Client: My target is a VapC family toxin from a Rhizobium type II toxin-antitoxin system: MTASFLLDTSVLSETSRPSPRREIIRFLHTAGNLYISVASLFELQLGIVQLLSTNPTKAIRLSEWYSQLLKSGIPILPTTSAVTDIMASLSSDPLLRNLAVPRVDCKKIKGGQDLHIAAASLAHRLPIATLDTKDFLLINSVYPLIGVYNPLNEQWHARMEPLGYDCMASMPDMALDRQK

My starting minibinder is: NITFLYIIAQQALSGMGDKPPDKLKKYFDELKKYNKPYEDLTKEQKKKVKEFFKEFKEFVEENEDDFDFDDDWDDDDDDFDLKDQADLYLELLD

Predicted structure:
Amino acid sequence: MTASFLLDTSVLSETSRPSPRREIIRFLHTAGNLYISVASLFELQLGIVQLLSTNPTKAIRLSEWYSQLLKSGIPILPTTSAVTDIMASLSSDPLLRNLAVPRVDCKKIKGGQDLHIAAASLAHRLPIATLDTKDFLLINSVYPLIGVYNPLNEQWHARMEPLGYDCMASMPDMALDRQK
Amino acid sequence: NITFLYIIAQQALSGMGDKPPDKLKKYFDELKKYNKPYEDLTKEQKKKVKEFFKEFKEFVEENEDDFDFDDDWDDDDDDFDLKDQADLYLELLD
Repeated sequence: MTASFLLDTSVLSETSRPSPRREIIRFLHTAGNLYISVASLFELQLGIVQLLSTNPTKAIRLSEWYSQLLKSGIPILPTTSAVTDIMASLSSDPLLRNLAVPRVDCKKIKGGQDLHIAAASLAHRLPIATLDTKDFLLINSVYPLIGVYNPLNEQWHARMEPLGYDCMASMPDMALDRQK
Repeated sequence: NITFLYIIAQQALSGMGDKPPDKLKKYFDELKKYNKPYEDLTKEQKKKVKEFFKEFKEFVEENEDDFDFDDDWDDDDDDFDLKDQADLYLELLD
């Protein structure tokens, strides 16, 4: 049984390491279809741009990795009007307000995009694979997500379950623009 | 998805400068075009992928003293073992 996933920034950034943890390598090989949100691309590029002034050698290497990721043909989910509608609803919730703004401390690659990633997950009916489950579990407690899976410990922290599906009206439109 | 294995292997190869053989680099350039799950590859494509990772493993084993990478995300306690990584690739492709 192979599930498909929307990859969070933390899982994607692991692929920039010379020796990613073996559980992540196994997950990326054995999972079903894997998808990237434009929100994660923003977080990755933001981190690289910010690194340019302090560690340009590392920023150049990560820029090459980022270019490979973009040219790889791995599907990148666009931000549709359905995604933005869900994102607005999530961002207006007072329990989720702290997730709606970028963090001032930029040690993590997250640039305040967890709500955008969650909205893409809901709109496209994909569970999220992430190494940083805490913020997505907070979102799940207010707005049930398709699932939250941590490939490092190989556990579902929120399970896939059937949803009544007004927010997923775009399911036939999950076909991605591809270069082919 | 085999494409992620290529992305990860490229990070290891890039850290070694010009040390990887041209044959390995040329294999990598061709295999990057396989953007789909390994199980969806043709028999000939699967054979080429396995050959690439066998050559990657041989290169890593012949040059084990040359691997001195900076950890790009600077997490504490990361154990770097490229030989175990190369073995894992072949296990996943069986």

Where does it sit?

Consultant: On a largely helical surface, spanning roughly target Thr15 to Leu34 and Asn55 to Pro75. All structures and binding effects here are computed from models, not measured.

Client: Imagine a variant with N1P/Q11N/G15Y. Binder Asn1 makes backbone hydrogen bonds with target Leu28 and His29, Gln11 touches target Ser16 and Trp65, and Gly15 has no lasting partner. How does affinity compare?

Consultant: Predicted affinity is higher, making this the parent, the design to beat. Pro1 meets target Leu34, Asn11 adds hydrogen bonds to the target backbone at Ser16 and Arg17, and Tyr15 bonds to Ser16's backbone and lies against Pro18 and Arg61. Any of these could contribute.

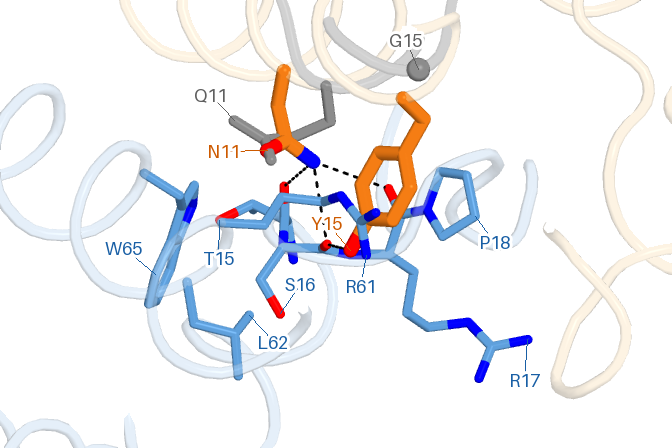
Q11N and G15Y near target Ser16, Arg17, Pro18 and Arg61, with old side chains gray, new ones orange and target residues blue. These views use one predicted model apiece and draw its polar contacts as dashes; the description keeps to bonds found in a majority of the models.

Client: Binder Ile7 touches target Leu69 and Ser72, Ile8 touches target Thr15 and Pro20, and Tyr15 sits as described. True or false: I7T/I8R/Y15R boosts affinity.

Consultant: False; predicted affinity plunges, with no reliable placement of the binder. Losing nonpolar contact may matter, as may bringing arginines toward a positively charged surface.

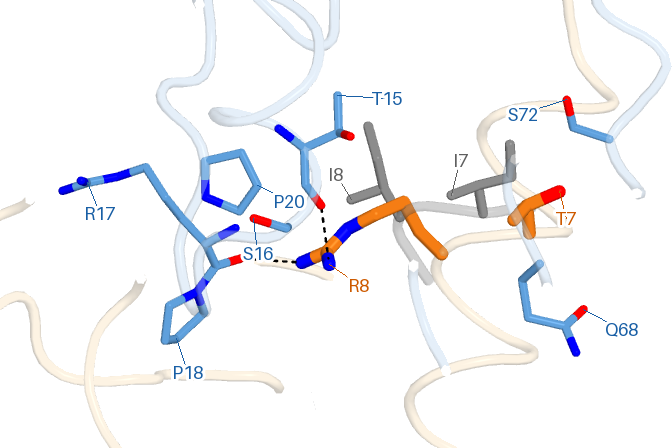
I8R and I7T near target Thr15, Pro20 and Ser72.

Client: Binder Leu88 rests against target Arg22 and Ile25. Is L88R likely to hurt?

Consultant: Yes, severely: the prediction finds no convincing arrangement. Arginine probably sacrifices hydrophobic contact with Ile25 while repelling Arg22.

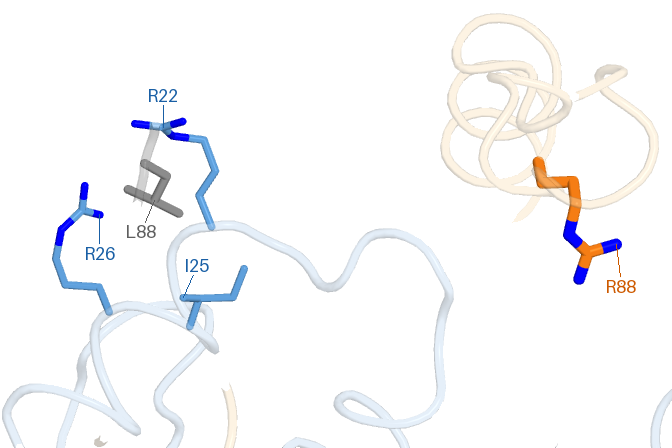
L88R, laid onto the parent's pose, near target Arg22, Ile25 and Arg26.

Client: Binder Ser14 grazes target Arg61, Leu92 contacts target Arg26 and His29, and Leu93 skims His29. Tell me what S14A/L92N/L93Y does.

Consultant: It lowers predicted affinity sharply, leaving the complex uncertain. Losing Leu92's nonpolar contact is a plausible cause, though not isolated.

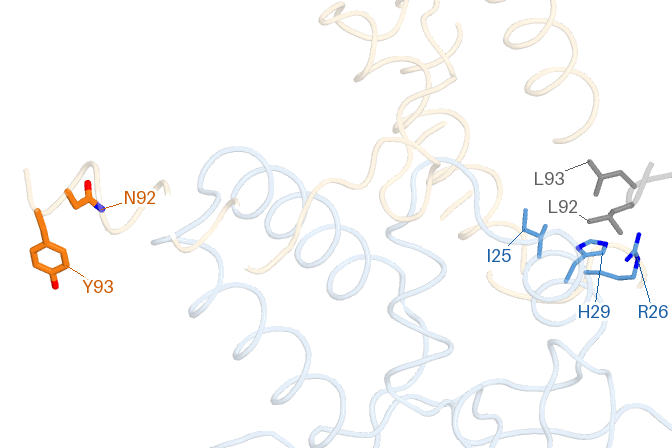
L92N and L93Y, laid onto the parent's pose, near target Ile25, Arg26 and His29.

Client: Binder Phe4 nestles among target Leu7, Leu12, Thr15, Leu28, Leu34 and Ile74. Tyr15 meets target Ser16, Pro18 and Arg61, and Tyr89 touches target Ile25. Does F4N/Y15R/Y89L hold the target more firmly?

Consultant: No, much less firmly in the prediction, with no dependable fit. Three aromatic rings leave the interface together, so blame cannot be assigned.

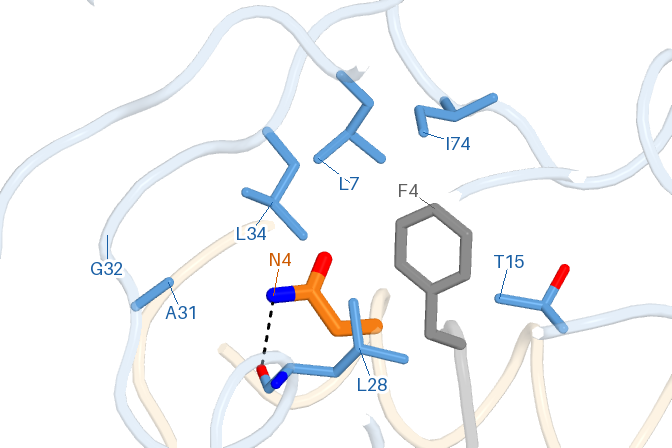
F4N near target Leu7, Leu28, Leu34 and Ile74.

Client: Binder Ser14, Tyr38 and Asp81 only brush target Arg61, His29 and Ser19, respectively. How would S14W/Y38I/D81H compare?

Consultant: Predicted affinity is lower. Trp14 reaches target Glu64 and Ile38 settles against His29, while His81 stays peripheral. Binder Ile7 loses target Leu69, and binder Phe80 loses target Pro18, so the gains may cost existing packing.

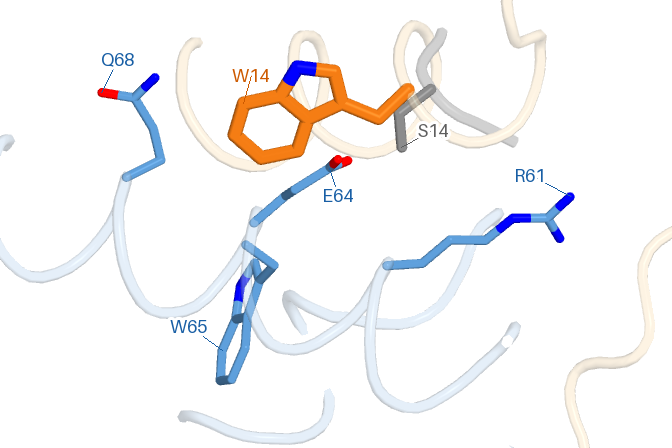
S14W near target Arg61, Glu64, Trp65 and Gln68.

Client: Binder Pro1 touches target Leu34, Phe4 occupies its hydrophobic pocket, and Asp81 grazes target Ser19. True or false: P1L/F4S/D81E boosts affinity.

Consultant: False; predicted affinity falls steeply, and no trustworthy pose emerges. Tiny, polar serine may leave the pocket too empty, but its companions could also matter.

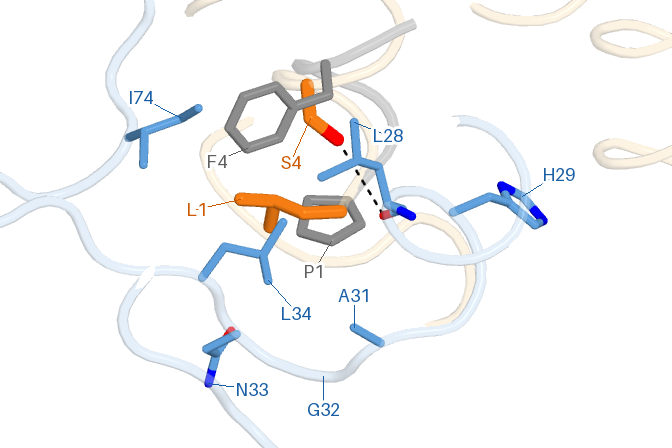
F4S and P1L near target Leu28, Leu34 and Ile74.

Client: Would F4L/Y15H/P20A hurt? Binder Phe4 fills that pocket, Tyr15 meets target Ser16, Pro18 and Arg61, and Pro20 has no steady partner.

Consultant: Yes, it is predicted to hurt, and the binder shifts. Leu4 touches target Leu28 and Ile74, His15 keeps Pro18 and Arg61 without the hydrogen bond, and Ala20 stays free. Binder Asn11 stops resting against target Ser16 and Trp65, which might contribute.

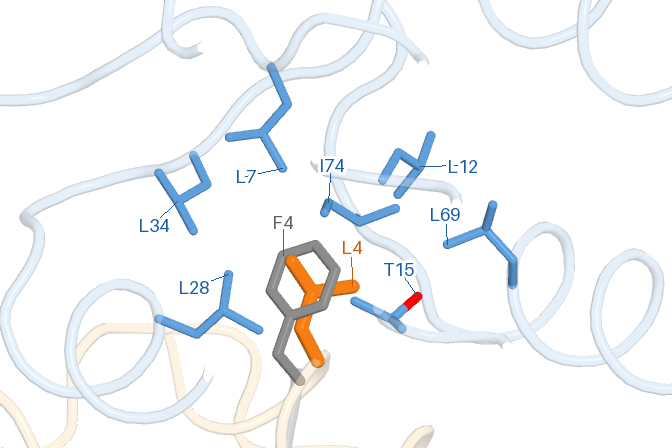
F4L near target Leu28, Leu34 and Ile74.

Client: Tell me what F4T alone does, replacing the binder's ring in that pocket.

Consultant: It leaves predicted affinity about unchanged, and the parent stays. Thr4 touches only target Leu28, but binder Ile8 gains target Ile25, and binder Trp73 gains target Arg17 and Leu62. These may compensate; the ring appears dispensable.

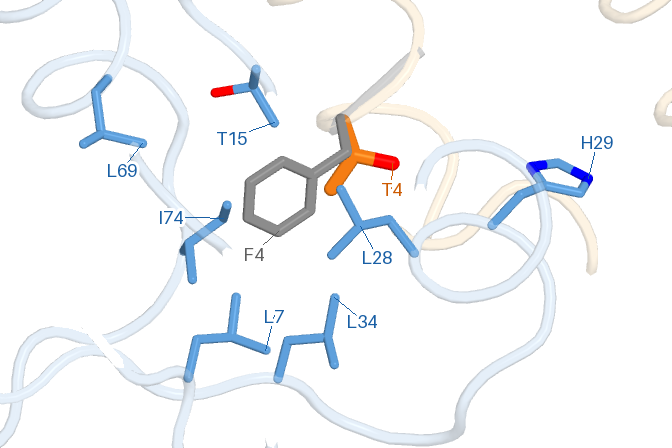
F4T near target Leu7, Leu28 and Ile74.

Client: Besides Phe4 in its pocket, binder Leu5 touches target His29, and Tyr89 touches target Ile25. Does F4H/L5M/Y89M hold more firmly?

Consultant: No, far less firmly by prediction, with no credible binding mode. Since position 4 tolerates threonine, the methionines are suspects alongside histidine.

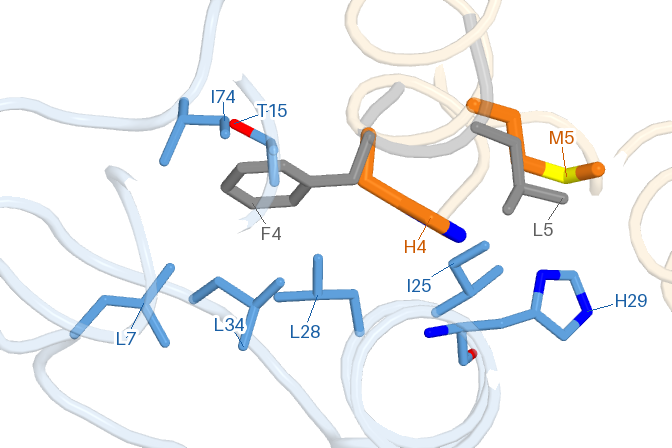
F4H and L5M near target Ile25, Leu28 and His29.

Client: Imagine F4L alone, in the binder's same pocket-filling position. How does affinity compare?

Consultant: Predicted affinity is higher, so this becomes the parent. Leu4 touches just target Leu28 and Ile74, while binder Gln85 gains a hydrogen bond to target Pro18's backbone and binder Tyr15 loses its bond to target Ser16. A smaller hydrophobe may seat the binder better. The earlier setback with F4L therefore seems to involve Y15H, P20A or both.

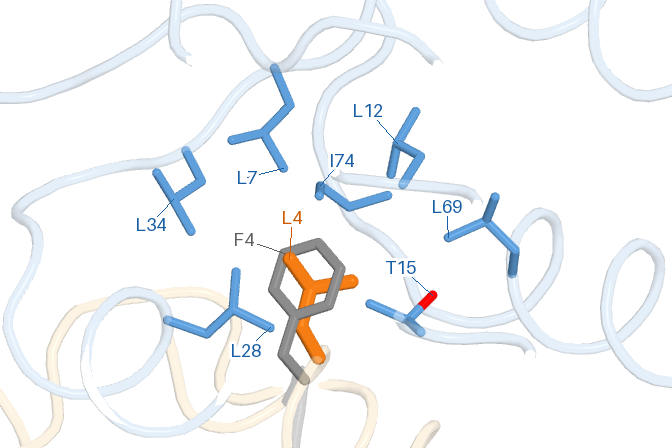
F4L near target Leu7, Leu28, Leu34 and Ile74.

Client: Binder Leu5 lies against target His29. True or false: L5V boosts affinity.

Consultant: False; predicted affinity drops heavily. Val5 touches target Leu28 and His29, but binder Gln85 loses its bond to target Pro18, and binder Ile7 loses target Ser72. Valine, shorter and less suited to helices, may disturb the seating.

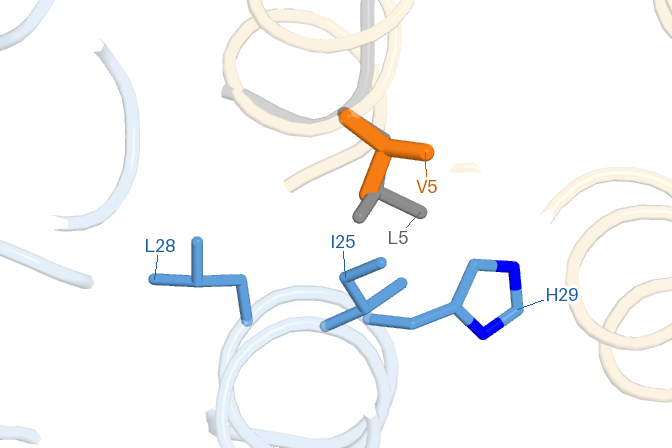
L5V near target Ile25, Leu28 and His29.

Client: Binder Pro21, Lys33 and Asp68 make no lasting target contact. Is P21K/K33G/D68E likely to hurt?

Consultant: No, it is predicted to help, and becomes the parent. The new residues also stay clear, but binder Thr3 gains target Ile74 and a hydrogen bond to target Ser72's backbone. Any effect seems indirect; the replacements' own contacts cannot explain it.

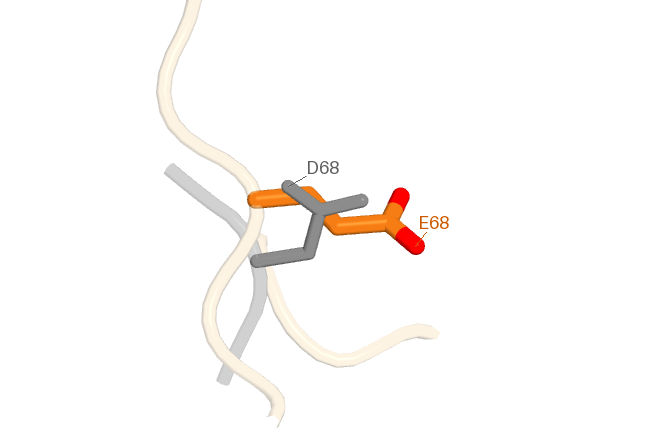
D68E, with no target residue close enough to draw.

Client: Binder Tyr89 leans on target Ile25. Tell me what Y89W does.

Consultant: It lowers predicted affinity greatly. Trp89 still meets Ile25, but binder Thr3 loses its hydrogen bond and, like binder Asn35, lets go of target Ile74. The larger ring may nudge the binder out of position.

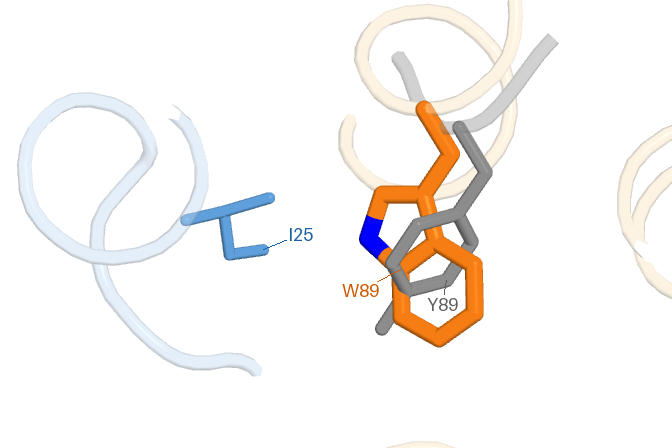
Y89W beside target Ile25.

Client: Binder Pro1 touches target Leu34. Asn11 hydrogen-bonds to the target backbone at Ser16 and Arg17 and touches Trp65, while Leu92 meets target Arg26 and His29. Does P1M/N11S/L92Y hold more firmly?

Consultant: No, much less firmly in the model. Met1 adds target Leu28 and Ile74, and Tyr92 hydrogen-bonds to Arg26, but Ser11 merely brushes Ser16. Losing Asn11's bonds, along with binder Thr3's bond to target Ser72, may outweigh the gains.

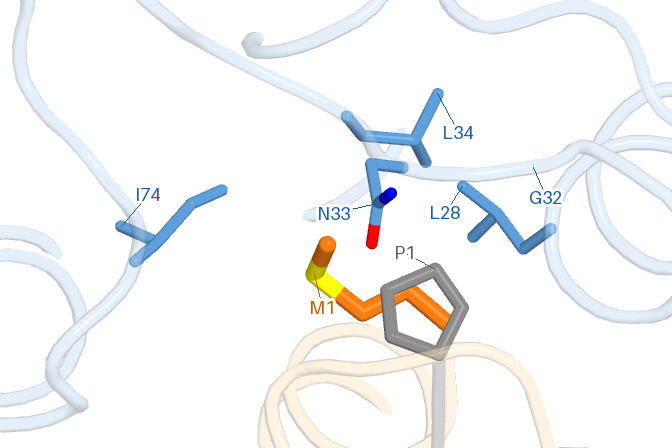
P1M near target Leu28, Leu34 and Ile74.

Client: Binder Asp77 forms a salt bridge with target Arg17, while Pro37 and Asp79 lack steady partners. How would P37Q/D77N/D79G compare?

Consultant: Predicted affinity is comparable, so the parent stays. Asn77 hydrogen-bonds to Arg17, Gln37 bonds to the target backbone at Ala31 and Gly32, and Gly79 stays free. The new bonds may offset the lost charge pairing.

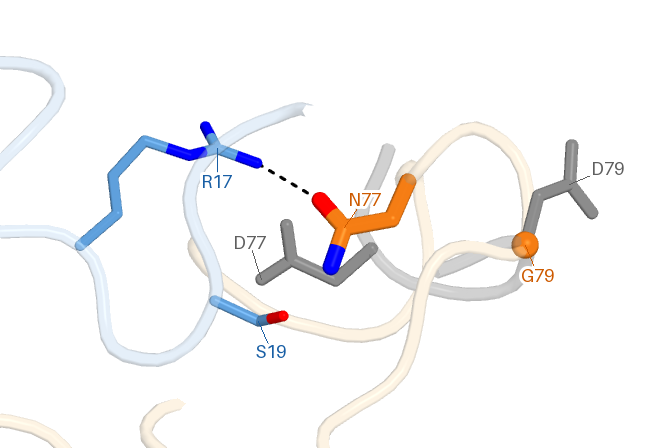
D77N and D79G near target Arg17 and Ser19.

Client: Which design is best overall?

Consultant: The one carrying N1P/F4L/Q11N/G15Y/P21K/K33G/D68E. It has a confidently modelled interface and is predicted to bind far better than the start: PITLLYIIAQNALSYMGDKPKDKLKKYFDELKGYNKPYEDLTKEQKKKVKEFFKEFKEFVEENEDDFEFDDDWDDDDDDFDLKDQADLYLELLD

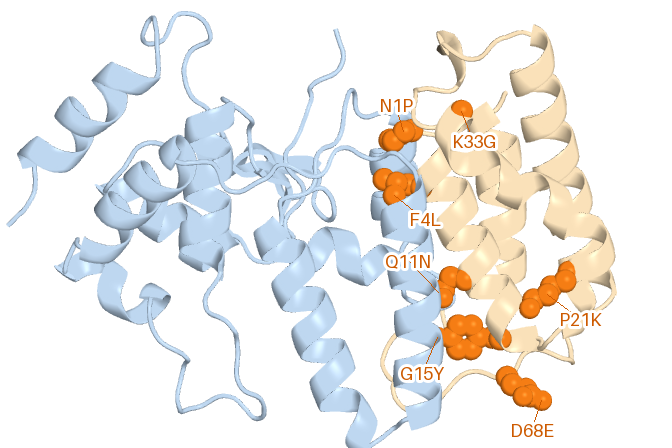
The final complex, with the target pale blue, the binder pale orange and side chains that differ from the start as orange spheres.

Client: What does this target want from a binder?

Consultant: The predictions favor well-fitted hydrophobic side chains on two binder helices. On the first, Leu4 suits target Leu28 and Ile74, Leu5 meets target His29, and Ile7 and Ile8 extend the packing. On the other, Leu88, Tyr89 and Leu92 cover target Arg22, Ile25, Arg26 and His29.

They also favor hydrogen bonds to the target backbone from binder Thr3, Asn11 and Gln85, and Tyr15's ring against target Pro18 and Arg61, though these are never tested singly. Binder Asp70, Asp72 and Asp77 pair with target Arg61, Lys58 and Arg17, although the last charge may be expendable.

The clearest things to avoid are arginine at binder position 88, valine at 5 and tryptophan at 89. Small polar residues at 11 and 92 and arginine at 8 or 15 look risky, but appear only in combinations. Extra bulk or new contacts alone do not ensure stronger predicted binding.